# Designing a minibinder against a DUF2283 protein

The target is a DUF2283 domain-containing protein from Planctomycetota, possibly a single domain of it.

Target sequence: MKDRYLEITFRKGKPLAAYLYLTGKKGVQCVKAIKIDEGLIADYDQNGVPIGLEIVSPATASVQQIKDALEKLHVEPISENELAPINGV

Starting binder: SAAKRAAAARARRILAEIERHERILSAGYSPEQMQAIIREQGLVHRYGEGNPDKPEVRYMTIPEFRKFLERRIKYLRMDLADELAKLQ

Predicted complex (target, then binder):
């Protein structure tokens, strides 16, 4: 089971928001959030570990923007396949 | 100035959206009412590679809908703070 996955929310067939879970741990709570780029918010746990990336507008977010954000968070690079649902395949 | 007027207008719109989300969270809807809201809004999740336990597409659960609203309020409050700072 992979620990990292993308969750995309659609409203009546249109992408509304997305959330990239960076950890598979249950019960982990976001205690801090930082805007790391336009439309991207990093969520952190109580130990300062990044646990999620909020993608405020998946329709306008770019793959490169998300990749750059993950580099800033010092997490493993993401493949285009992991992000494919954001492009509305 | 024009920049300050634009920031004020955006701040008001952001605040209204926050209040709309907060009303849903605080309304005391029954589980049946919440499910009806989710279905009427057509709120579904789609999951990418890496989550084998989730179907490709399904309606949000009620806990997922509450978390979704809370996340949106969180980032809207951050955007609101940014807009309000421009009115200084």
């Amino acid at each position: 089971m992979k620990d990292r996955y993308l969750e995309i929310t659609f409203r009546k067939g249109k992408p509304l928001a997305a959330y990239l879970y960076l950890t598979g741990k249950k019960g982990v709570q976001c205690v801090k959030a930082i805007k790391i780029d336009e439309g991207l918010i990093a969520d952190y746990d109580q130990n300062g570990v990044p646990i999620g990336l909020e993608i405020v507008s998946p329709a306008t977010a770019s793959v490169q923007q998300i990749k750059d954000a993950l580099e800033k968070l010092h997490v493993e690079p993401i493949s285009e396949n992991e992000l494919a649902p954001i492009n509305g395949v | 100035s024009a920049a300050k007027r634009a920031a004020a207008a955006r701040a008001r719109r952001i605040l209204a959206e926050i209040e709309r989300h907060e009303r849903i969270l605080s309304a005391g809807y029954s589980p049946e009412q919440m499910q009806a809201i989710i279905r009427e809004q057509g709120l579904v999740h789609r999951y990418g590679e890496g989550n084998p336990d989730k179907p490709e597409v399904r309606y949000m659960t009620i806990p997922e809908f509450r978390k979704f609203l809370e996340r949106r309020i969180k980032y809207l409050r951050m955007d609101l703070a940014d807009e309000l700072a421009k009115l200084q």

Nothing here is measured in a lab: every structure and every verdict on a mutation comes from computational prediction.

## The binder's strand and the loop after it

Y47->K, in the binder's strand, is disfavored by the calculation relative to the starting design, which is our reference (the best design so far). The tyrosine lies against target Y5 and E7 and hydrogen-bonds to E7. Lysine only grazes them, and the salt bridge from binder R71 to target E7 also goes. A positive charge apparently cannot replace the broad ring here.

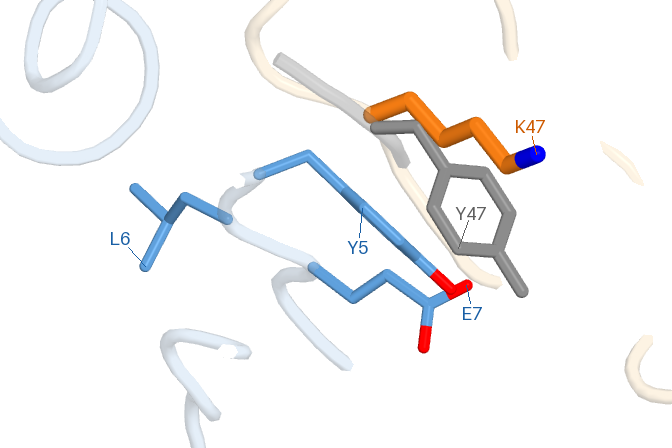
Y47->K beside target Y5, L6 and E7, with the old side chain in gray, the new one in orange and target residues in blue. Only one of the repeated predictions is pictured each time, with dashes for its possible hydrogen bonds; the description keeps to bonds found in a majority of the models.

N51->D/R72->N is predicted to be very harmful. In the reference, the binder's loop residue N51 rests on target Y5, while R72 in helix 3 brushes target L16 and A17. The new design has no reliable pose, and neither mutation can be singled out.

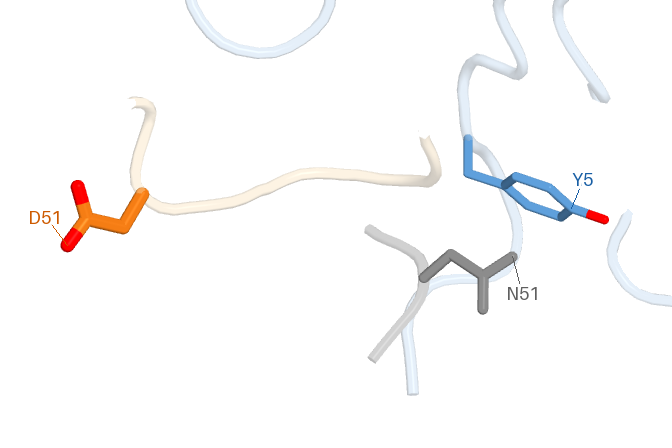
N51->D near target Y5, laid onto the reference pose.

E49->D, in the same loop, is predicted to be harmless. The glutamate skims target N81 and the shorter aspartate skims target Y5, so neither seems to contribute much. With no gain, the reference stays.

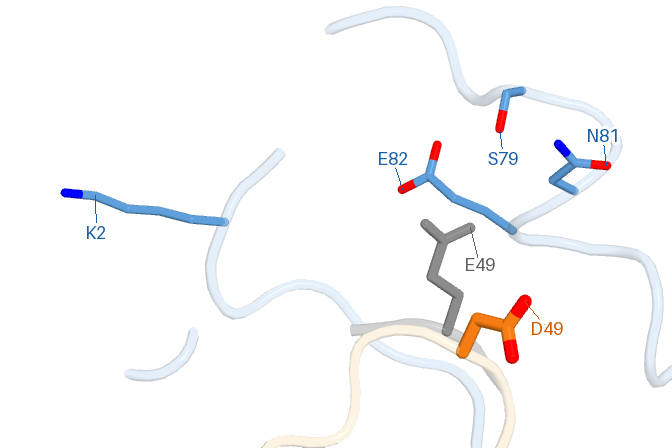
E49->D with target K2, S79, N81 and E82.

## Helix 3 and the target's sheet

R71->Y is strongly disfavored by the calculation. From helix 3, the arginine forms a salt bridge with target E7, leans on target Y19 and hydrogen-bonds to target Y21. Tyrosine offers bulk and a hydroxyl but no charge, and the binder no longer docks convincingly.

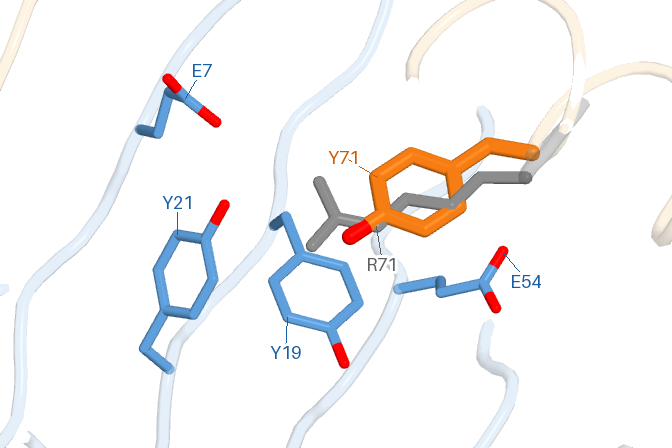
R71->Y among target E7, Y19, Y21 and E54.

R71->V/D79->N is also predicted to do serious harm, leaving no dependable pose. Along with the arginine, it removes the charge that pairs D79, farther along helix 3, with target K35.

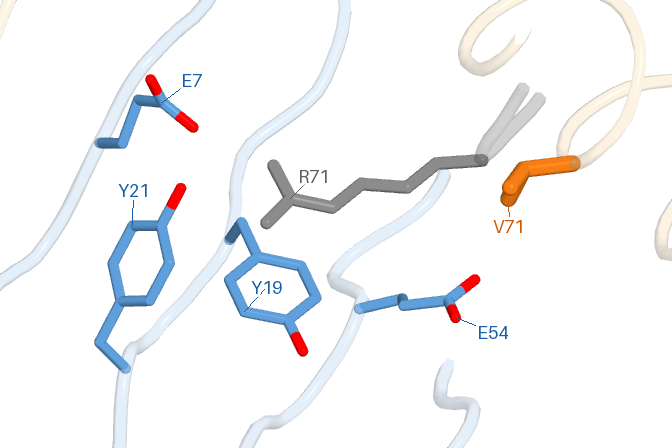
R71->V with target E7, Y19, Y21 and E54.

R71->V alone is heavily disfavored, again without a trustworthy pose, so the previous result needs no help from D79->N. Valine is short and nonpolar, a poor match for an acid and tyrosine hydroxyls.

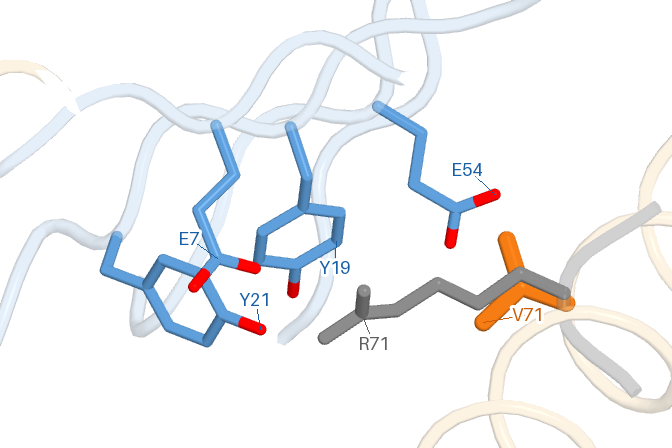
The single mutation R71->V near target E7, Y19, Y21 and E54.

E64->Q, earlier in helix 3, comes out neutral in the calculation. Glutamine removes a negative charge near target E7 and makes only slight contact itself. That repulsion probably costs little, and the mutation is not kept.

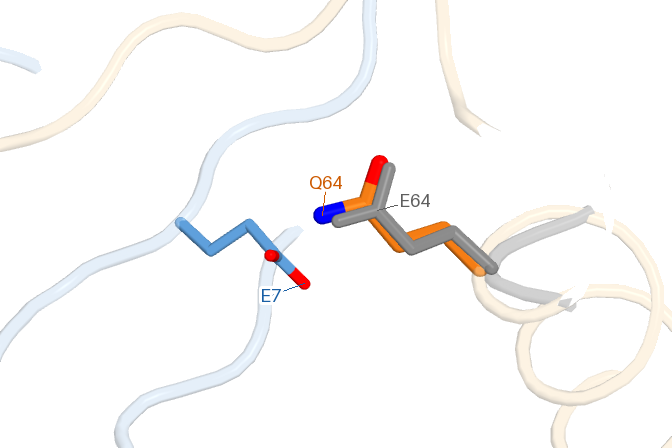
E64->Q beside target E7.

R72->M/D82->Y is predicted to be harmful. These helix 3 mutations replace an arginine at the fringe of target L16 and A17 and an aspartate that pairs with target K35. Losing that salt bridge is a plausible cause, but the pose is uncertain and the mutations are not tried separately.

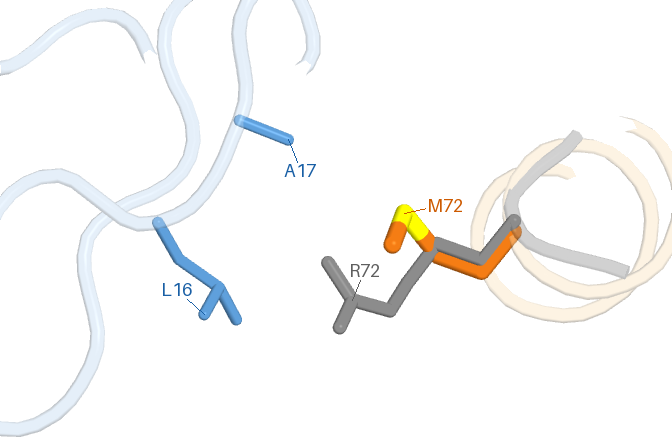
R72->M next to target L16 and A17.

For M78->R, the calculation predicts severe harm. The methionine extends from helix 3 onto a nonpolar patch formed by target A33, I34 and I41. Arginine would bring a charge onto that patch, close to target K35, which may be why no convincing pose emerges.

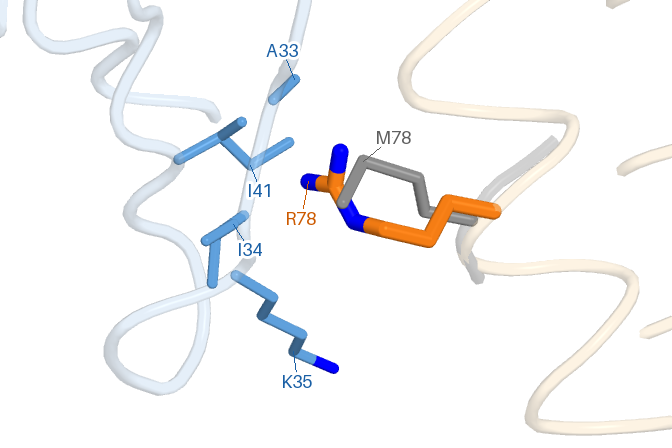
M78->R laid onto the reference pose, with target A33, I34, K35 and I41.

R71->G is sharply disfavored, and the docking is again unreliable. Glycine removes the side chain entirely and tends to weaken helices. Since aromatic, branched and minimal replacements all fare badly, arginine's combination of reach, charge and hydrogen bonding is probably what counts.

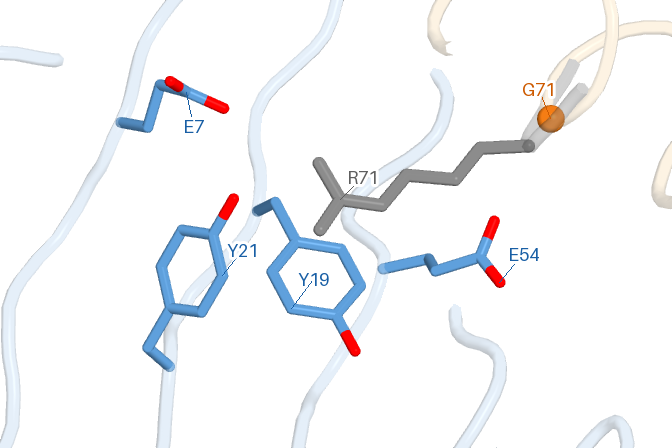
R71->G with target E7, Y19, Y21 and E54.

K74->R leaves the prediction essentially unchanged and is not adopted. The helix 3 lysine touches target A33 and forms salt bridges with target D43 and E54. Arginine keeps only the A33 contact, suggesting that these charge pairs are less critical than they look.

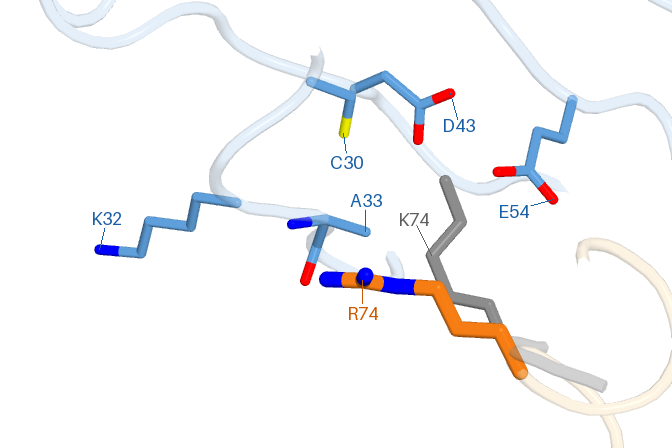
K74->R surrounded by target C30, K32, A33, D43 and E54.

## Strand, loop and helix 3

H45->K, in the binder's strand, is predicted to be harmless. Histidine hydrogen-bonds to target E7 and touches target T9, whereas lysine gives up T9 and forms a salt bridge with E7. It looks like an even trade, and the reference is unchanged.

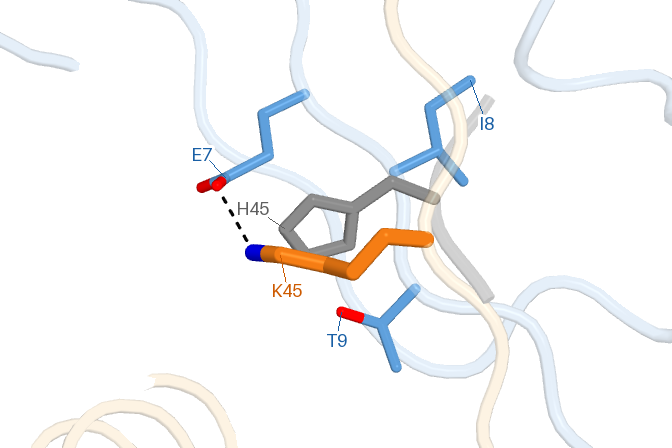
H45->K beside target E7, I8 and T9.

N51->S/M78->F is favored by the calculation and becomes the reference. In the loop, serine keeps the contact with target Y5, and binder P52 now joins it. In helix 3, phenylalanine covers target A33, I34 and I41 as methionine does and also reaches target K35, although binder D79 loses its salt bridge to that lysine. A flat nonpolar ring should suit this patch, but the credit belongs to the pair.

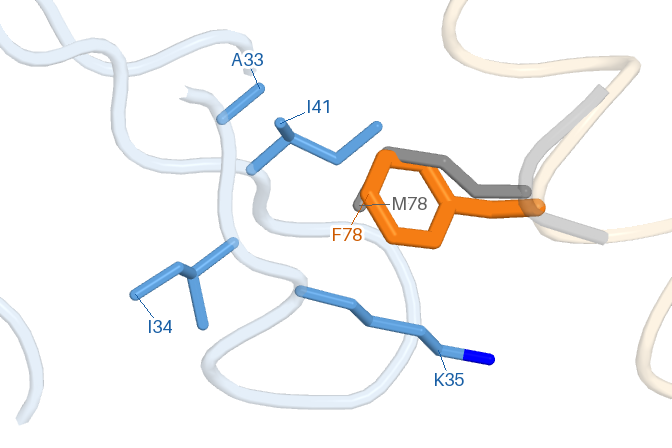
M78->F over target A33, I34, K35 and I41.

Y75->A is predicted to be helpful and is carried into the reference. The helix 3 tyrosine contacts target I41 and V56, while alanine touches only V56. The contacts alone do not explain the gain; perhaps a small side chain lets the helix settle more comfortably.

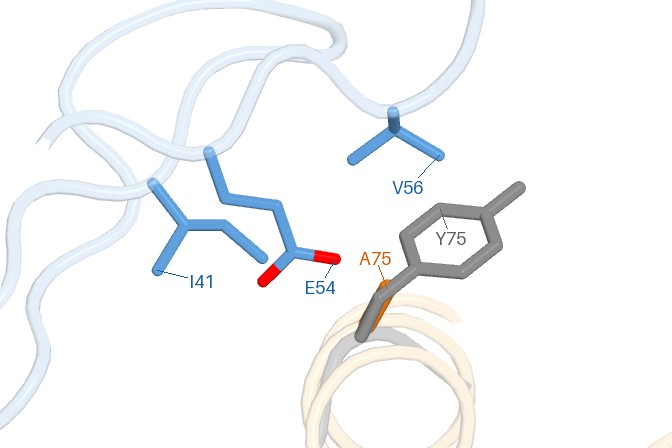
Y75->A near target I41, E54 and V56.

## The strand and the helix before it

L43->A/R46->A, both in the binder's strand, is strongly disfavored by the calculation. L43 lies against target R11, while R46 touches target F10 and makes a backbone hydrogen bond with target I8. The alanines only graze the target's strand, and the I8 bond is gone. Alanine has the same backbone groups, so one or both original side chains probably help hold the strands together.

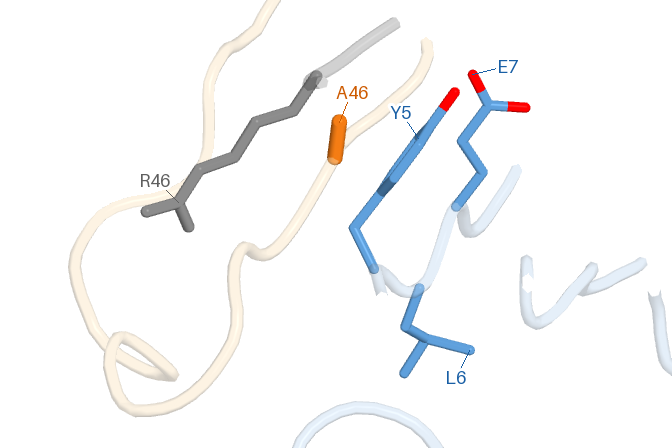
R46->A with target Y5, L6 and E7, the old binder laid onto the new pose.

Q41->E, in helix 2, is predicted to help and joins the reference. Glutamine has only a glancing contact with target R11 and K12, but glutamate settles against R11 and forms a salt bridge. Binder E40 gains a backbone hydrogen bond with target K12, and binder R20 comes up against target R11 despite their like charges.

The strand pairing also slides by one residue. Binder L43, H45 and Y47 now make the backbone bonds to target F10, I8 and L6 that V44, R46 and G48 make in the starting design. The gain may reflect this new alignment as well as the new charge pair.

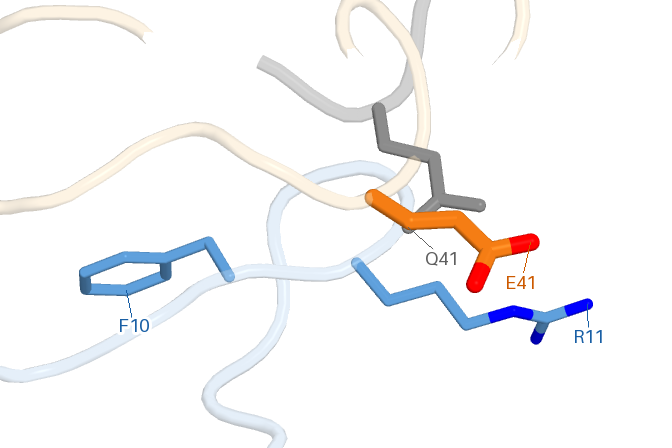
Q41->E beside target F10 and R11, the old binder laid onto the new pose.

## Helices 1 and 3

A75->V is disfavored by the calculation. In the current reference, the alanine sits against target E54. Valine reaches target I41 and V56 instead and the pose shifts, with binder G42 returning to target K12 and binder E40 losing its bond there. Like the tyrosine result, this suggests that extra bulk at position 75 is unwelcome.

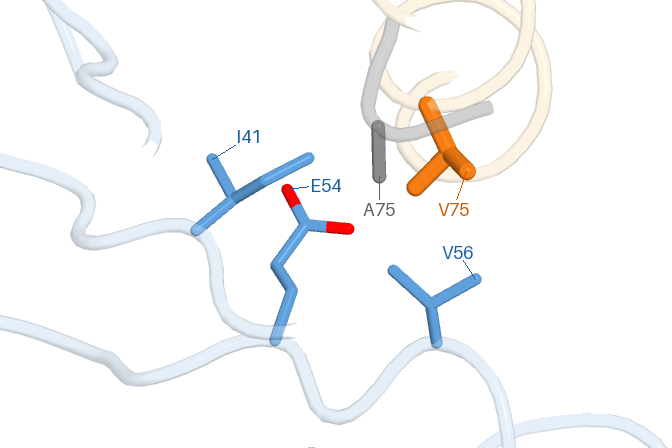
A75->V with target I41, E54 and V56.

S26->T, in helix 1, makes no real difference to the prediction and is not kept. Neither residue has any lasting contact with the target.

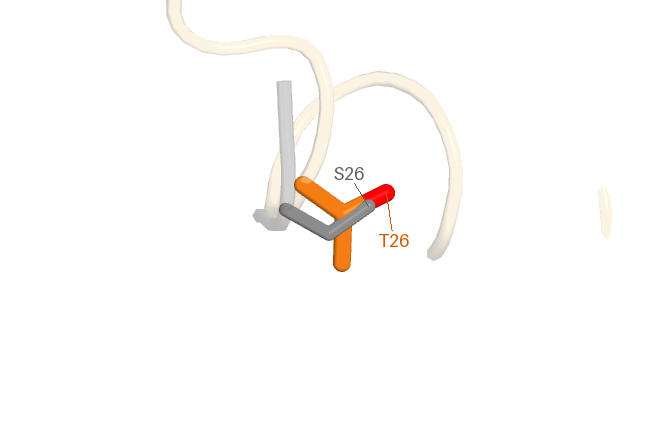
S26->T, with no target residue close enough to draw.

E17->S/F78->Y is predicted to be very harmful. In helix 1, serine loses the glutamate's faint contact with target L16. In helix 3, tyrosine still touches target K35 and I41, but trades nonpolar contact with target A33 for hydrogen bonds to the backbone of A33 and K35. The pose shifts, and binder E40 again lets go of target K12. The hydroxyl may be pulling the helix out of place, though E17->S could share the blame.

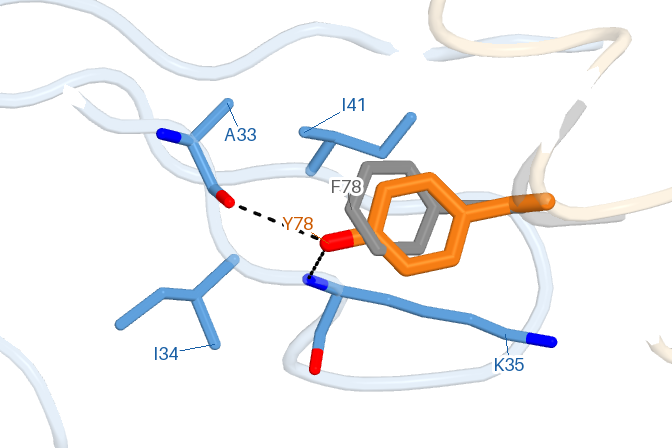
F78->Y against target A33, I34, K35 and I41.

## The whole interface

The best design carries Q41->E/N51->S/Y75->A/M78->F. The calculation favors it by a wide margin over the start and models its interface with confidence.

Final binder: SAAKRAAAARARRILAEIERHERILSAGYSPEQMQAIIREEGLVHRYGEGSPDKPEVRYMTIPEFRKFLERRIKALRFDLADELAKLQ

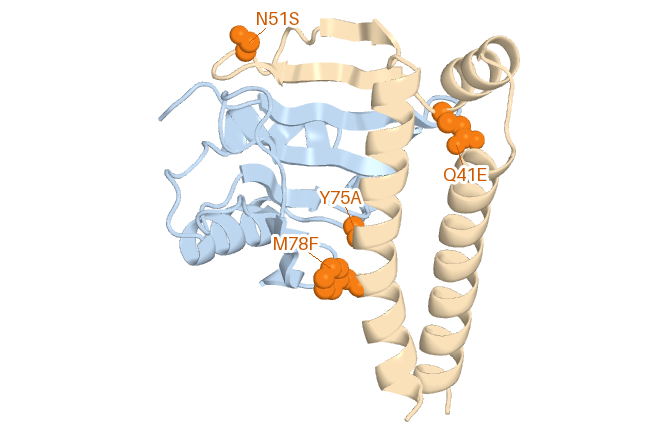
The final complex, with the target in pale blue, the binder in pale orange and side chains that differ from the start as orange spheres.

The predictions favor a binder that pairs a strand with target L6, I8 and F10 and lays a helix across the neighboring sheet. Along the strand, they prefer tyrosine to lysine at binder position 47, and L43 and R46 to a pair of alanines. Just before it, an acid at position 41 complements target R11.

On the helix, they favor arginine at 71, which in the final model contacts target Y19, Y21 and E54, while binder R46 takes over the salt bridge to target E7. Position 75 does best when small. Position 78 suits a sizable nonpolar side chain over target A33 and I41, with phenylalanine favored in combination with S51. Conservative swaps at 26, 45, 49, 64 and 74 matter little in the designs where they are tried.

The calculations argue against replacing R71, adding bulk at 75 or putting a positive charge at 78. Less certainly, they also discourage a hydroxyl on the ring at 78 and the loss of the acid at 82 that faces target K35.